Designing a minibinder against the DUF3299 domain-containing protein of Luteolibacter pohnpeiensis

Target sequence: MKMMKITYIMGCLPLLLSNVSAKANDGSVKIVTFKLLGLGSHPDGRPPIYPRSINELAGKKVKITGFVSPYDDPNHMIKLMLTEGAVGCFFCNPPEENGVVLVRFPKNAKPLKWDSDTLTIEGVFHLMGSDKNDDESNGFMYIIDDARVVK

Starting binder sequence: SLNIKAMNNFQKWVLRMQIVYYYVGAAQPIVDKQPRDMSDEEIEKFVNDLVEAIMDDVKEEFPDLSEEQLEKIRLDLHAIFIKIMKERRQ

Predicted structure:
């Protein structure tokens, strides 16, 4: 009985700490849906509440398809909004806070002209409050940075 | 019209979209009366006049909007109506 306890302690602990972190960046792109993002909530006057399935995406590369609305200049978009449904059907319902993604393209990317109803976006996923010095980071539940349009 | 100044960026974006698409819908009868064979110059003139009239109404209905918020609304309306008028030309 004493020899099994010694072997367990020596064999497991140092190896797990030194080698596990290297596997976190497999480079895979996580597919994200608005159904998943709809599980987040933002109660009035409180921080947002994210399930583990959303929290695990923070800082990872994701891909999402959604309807496009301009955030700044529709003829020169360096930022845009993705939604589950077209905002143009809006006299029906405005989007919920957990159904909107702010997309920010890199500064050196060619600006987009708004010319399609949907886009598929790939980029780095962030949750509200990931950068306290970024007003947009404090104003949106979901952000994709370093974005690019993909097929 | 309550406290536009207290809105966060998401709330400001929602308000802007609600204003923009309200006026796109309200302008539908005016757009439908226009010829389908307008030149680019005729489209630009029509859209500029239409958006100017809409922006006068927006300023009256929402006096607390900032110049930045008004400019974003104007740019959105202009882009949407240009697209609508060009797509009508078949």
């Amino acid at each position: 009985m004493k020899m099994m306890k010694i072997t367990y302690i020596m064999g497991c602990l140092p190896l797990l700490l030194s080698n596990v972190s290297a596997k976190a960046n497999d480079g895979s792109v996580k597919i994200v849906t608005f159904k998943l993002l709809g599980l987040g909530s933002h109660p009035d006057g409180r921080p947002p509440i994210y399930p583990r399935s959303i929290n695990e995406l923070a800082g990872k590369k994701v891909k999402i398809t959604g309807f496009v609305s301009p955030y700044d200049d529709p003829n020169h978009m360096i930022k845009l909004m993705l939604t589950e449904g077209a905002v143009g059907c809006f006299f029906c319902n405005p989007p919920e806070e957990n159904g909107v993604v702010l997309v920010r393209f890199p500064k050196n990317a060619k600006p987009l002209k708004w010319d399609s109803d949907t886009l598929t976006i790939e980029g780095v996923f962030h949750l509200m409050g990931s950068d306290k010095n970024d007003d947009e980071s404090n104003g949106f539940m979901y952000i994709i940075d370093d974005a690019r349009v993909v097929k | 019209s309550l406290n536009i100044k207290a809105m966060n960026n998401f709330q400001k974006w929602v308000l802007r979209m609600q204003i923009v698409y309200y006026y796109v819908g309200a302008a539908q009868p005016i757009v439908d009366k226009q010829p389908r064979d307008m030149s680019d110059e005729e489209i630009e003139k029509f859209v500029n006049d239409l958006v100017e009239a809409i922006m006068d109404d927006v300023k009256e209905e929402f006096p607390d909007l900032s110049e930045e918020q008004l400019e974003k609304i104007r740019l959105d309306l202009h882009a949407i109506f240009i697209k609508i008028m060009k797509e009508r030309r078949q």

All structures and binding outcomes described here are computed predictions, not measurements.

1. What does Y21F+K83Q do to the starting binder? It is predicted to destabilize the complex greatly, so the start remains the current lead. Binder Y21, in helix 1, rests against target G88 and F90, while K83, in helix 3, only grazes target D117. The mutations remove a hydroxyl and a positive charge, but the variant cannot be placed reliably on the target, and neither loss can be singled out.

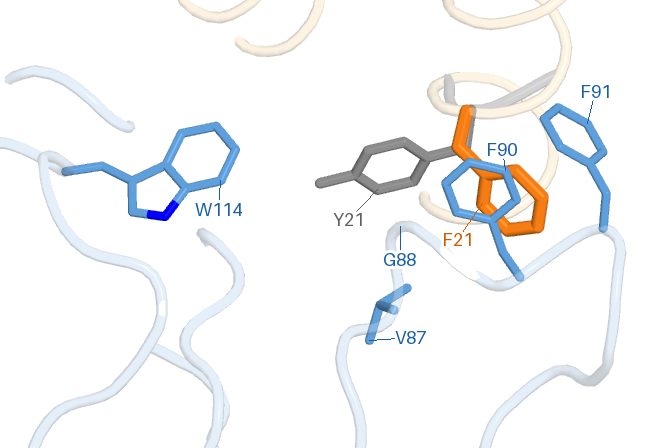
Y21F overlaid on the earlier pose, with the old side chain gray, the new one orange, and target V87, G88, F90, F91 and W114 blue. The close-ups each come from a single predicted structure, whose polar contacts are dashed; some don't hold up in repeat predictions, and the text doesn't count them.

2. How does K12R, in helix 1, fare? This mutation is predicted to stabilize the complex and joins the current lead. Neither side chain holds a steady contact with the target, so the benefit may be indirect. Elsewhere, binder R16 trades a backbone hydrogen bond at target P70 for one at D72, and binder F10 and M17 reach target E96 and P70, respectively. Binder Y21 leaves target G88, and L75 leaves target D73.

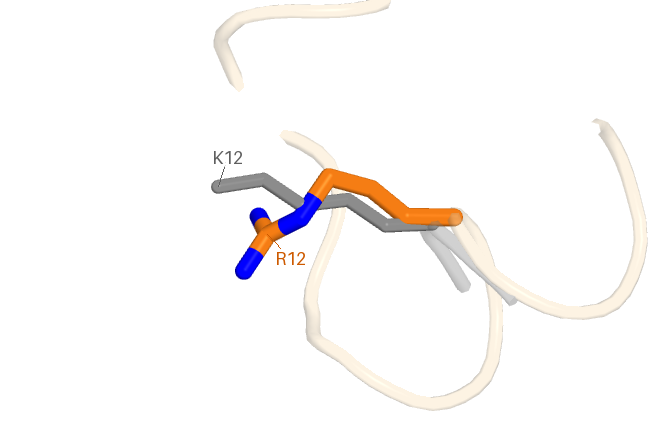
K12R, with no target residue near enough to draw.

3. What follows from A79F, in helix 3? The complex is predicted to be destabilized, and the mutation is set aside. Alanine touches target P74, whereas phenylalanine also reaches N75, K113 and W114. Binder Y21 regains target G88, but binder W13, M17 and L75 lose target F90, P70 and P74, respectively. In this setting, the ring may fit only at the expense of other contacts.

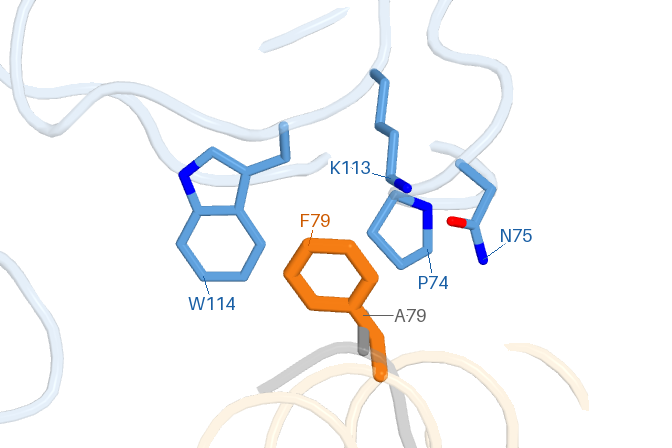
A79F with target P74, N75, K113 and W114.

4. Does I82M, also in helix 3, make a difference? Predicted stability is essentially unchanged, and the current lead stays. Neither the branched isoleucine nor the more flexible methionine engages the target steadily, which fits the result.

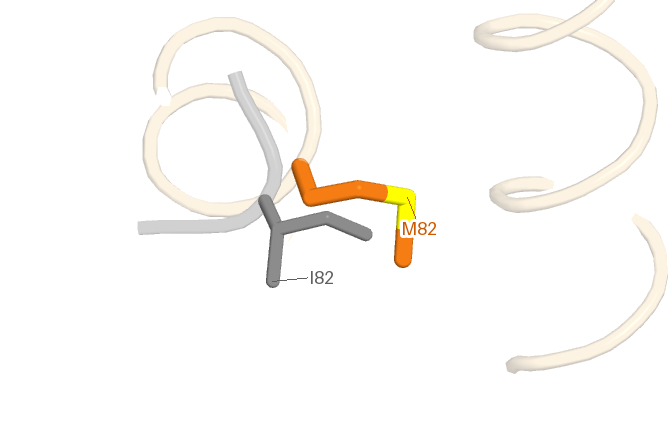
I82M, with no target residue within drawing range.

5. What about R16I+K72L, in helices 1 and 3? The pair is predicted to leave stability about the same and is not kept. Isoleucine gives up the arginine's hydrogen bonds to the backbone of target Y71 and D72. Where lysine only brushes target Y71, leucine lies against target D72, and binder L75 regains target D73. These gains and losses may cancel.

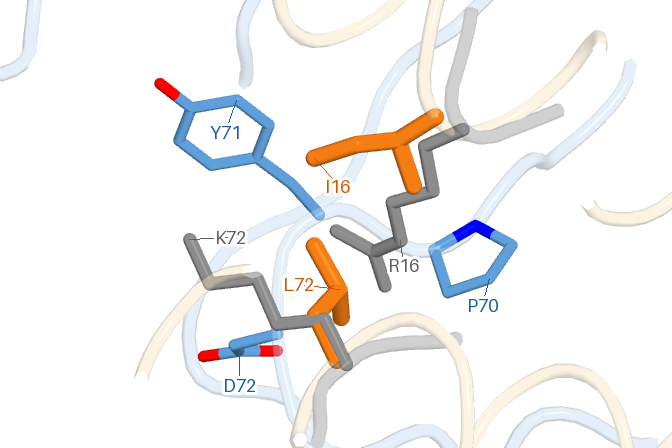
R16I+K72L with target P70, Y71 and D72.

6. How does the complex respond to F10K+Y22W+L75F? The combination is predicted to destabilize it, so the current lead stands. In helix 1, binder K10 keeps target E97 and F140 and adds G139, but loses E96 and V100, while binder W22 lacks the tyrosine's contact with target F91. In helix 3, F75 meets target P74 as leucine does. Other contacts also shift, with binder Y21 moving from target F90 to V87. Lost nonpolar packing is a plausible cause, though no mutation is isolated here.

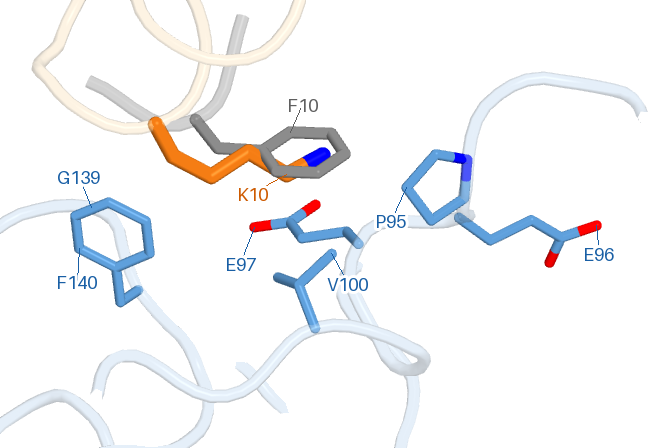
F10K with target P95, E96, E97, V100, G139 and F140.

7. What happens with F10K+M17E+K72P? Strong destabilization is predicted, and none is carried forward. No dependable bound arrangement emerges. Besides replacing the ring at binder position 10, the set puts a charge where M17 of helix 1 touches target P70 and F90, and introduces a helix-disrupting proline into helix 3. Any of these could contribute.

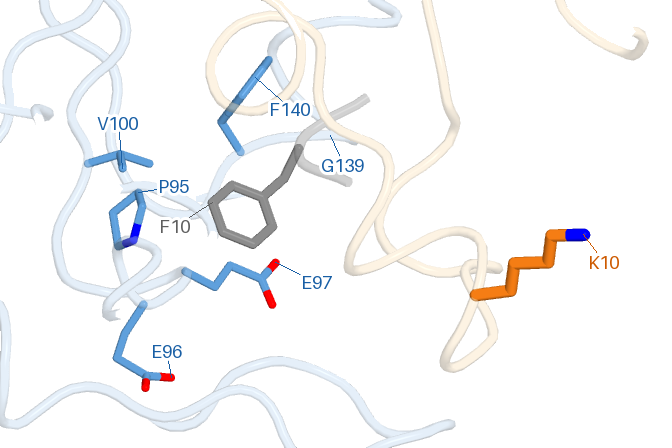
F10K overlaid on the earlier pose, with target P95, E96, E97, V100, G139 and F140.

8. What is the effect of R16H, in helix 1? It is predicted to destabilize the complex severely, so arginine stays. Binder R16 hydrogen-bonds to the backbone of target Y71 and D72, whereas the variant has no reliable placement. Histidine may be too short to make those bonds, but that cannot be the whole explanation, since their loss is tolerated alongside K72L in round 5.

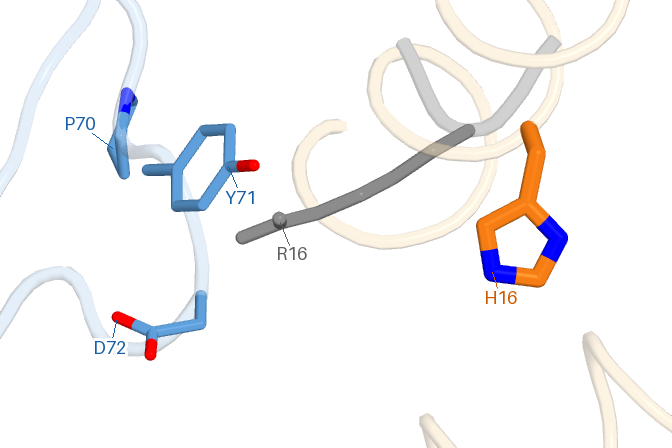
R16H with target P70, Y71 and D72.

9. Where does Q69D, in helix 3, take the design? The complex is predicted to be far less stable, and the mutation is dropped. Binder Q69 has no lasting contact with the target, and the variant's position is uncertain. The contacts do not explain this result.

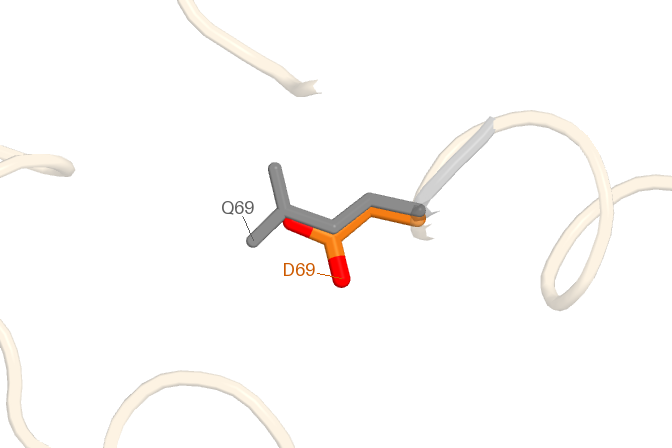
Q69D overlaid on the earlier pose, with no target residue close enough to show.

10. How does K72N, in the same helix, compare? It is predicted to destabilize the complex sharply, leaving the current lead in place. Lysine only skims target Y71, yet the variant has no trustworthy bound structure. Asparagine suits helices less well than lysine or leucine, so a weakened helix is one possible reading, consistent with rounds 5 and 7.

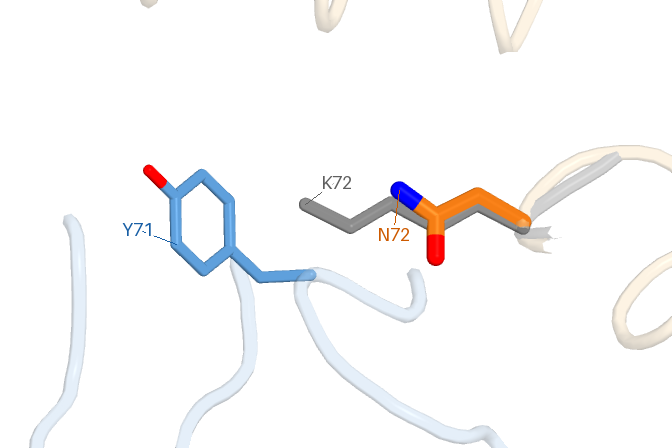
K72N overlaid on the earlier pose, with target Y71.

11. What comes of D76R, in helix 3? Little change in stability is predicted, and it is not adopted. Aspartate hardly reaches target P70, P74 and W114, while arginine lies against P70 and W114 and hydrogen-bonds to the P70 backbone. Binder N8 and N9 also gain contacts, but F10 loses target E96 and R16 loses target Y71, perhaps offsetting the gains.

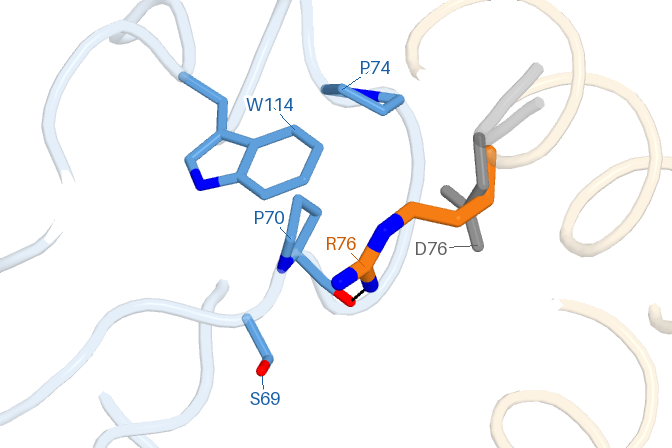
D76R with target S69, P70, P74 and W114.

12. What does F10K do alone? A large destabilization is predicted, so helix 1 keeps its phenylalanine. Lysine still touches target V100 and F140 and adds a hydrogen bond to the P95 backbone, but loses E96 and E97. Binder W13 and M17 also part from target V100 and P70, respectively. Despite its glutamates, this patch appears to prefer a broad ring to a positive charge.

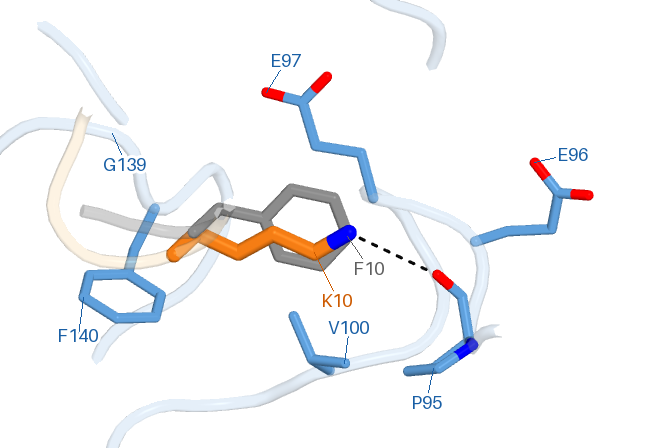
F10K beside target P95, E96, E97, V100, G139 and F140.

13. How does N9S+L75K+D76M turn out? The trio is predicted to stabilize the complex and enters the current lead. In helix 1, S9 retains the contact with target F140 and adds a hydrogen bond to target D135. In helix 3, K75 exchanges target P74 for a salt bridge with target D73, and M76 settles against target P70, P74 and W114, which aspartate scarcely meets. Binder K72 also pairs with target D72. Matching charges and nonpolar surfaces probably helps, but the credit cannot be divided.

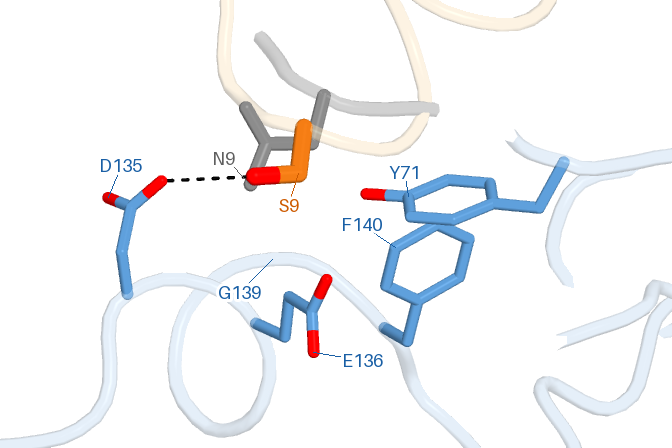
N9S with target Y71, D135, E136, G139 and F140.

14. What results from N8D+F10T? The pair is predicted to destabilize the complex greatly and is discarded. Binder N8, in a loop, touches target G139, whereas aspartate brings a negative charge close to target E97. In helix 1, the smaller T10 keeps target E97 and V100 but loses F140. The links from binder S9 to target D135 and from K75 to target D73 also break. Repulsion and lost aromatic packing may both matter.

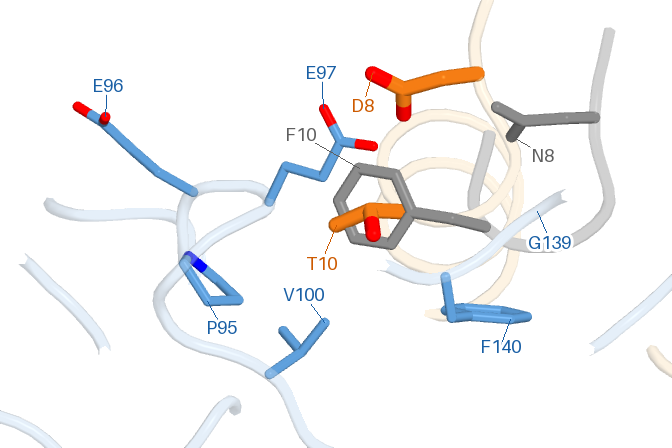
N8D+F10T with target P95, E96, E97, V100, G139 and F140.

15. What does R12L+A79F bring? It is predicted to stabilize the complex, and both mutations are kept. In helix 1, R12 by now forms a salt bridge with target D135, while leucine has no steady partner; binder S9 loses its bond to D135 too. In helix 3, F79 extends from target P74 to N75, K113 and W114, as in round 3, but without the same losses elsewhere. R12L or the mutations from round 13 may help accommodate the ring.

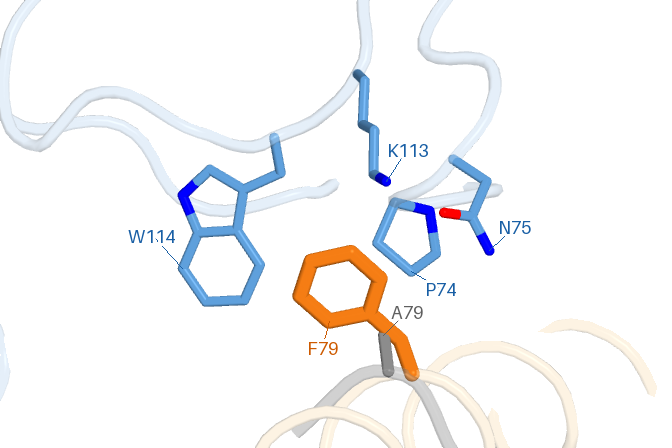
A79F beside target P74, N75, K113 and W114.

The best design carries N9S+K12L+L75K+D76M+A79F and is predicted to form a far more stable complex than the start.

Final binder sequence: SLNIKAMNSFQLWVLRMQIVYYYVGAAQPIVDKQPRDMSDEEIEKFVNDLVEAIMDDVKEEFPDLSEEQLEKIRKMLHFIFIKIMKERRQ

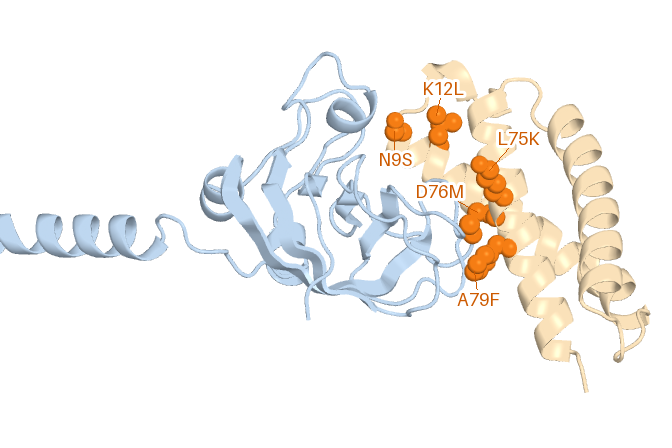
The whole final complex, with the target pale blue, the binder pale orange and side chains that differ from the start as orange spheres.

On binder helix 1, the predictions favor an aromatic face. F10 covers target E96, E97, V100 and F140. W13, never varied, meets target Y71, M81, F90 and P95 and hydrogen-bonds to the P70 backbone. Binder M17, Q18, Y21 and Y22 engage target F90 and F91, while the long R16 reaches the backbone of target Y71.

On helix 3, they favor lysines at 72 and 75 facing target D72 and D73, and large nonpolar side chains at 76 and 79 against target P74 and W114. These preferences rest on combinations, and the ring at 79 depends on its setting.

The predictions argue against lysine at binder position 10, histidine at 16, aspartate at 69 and asparagine at 72. Less certainly, because they appear only in groups, they disfavor acids at 8 and 17, threonine at 10, proline at 72 and the replacements tried for Y21 and Y22.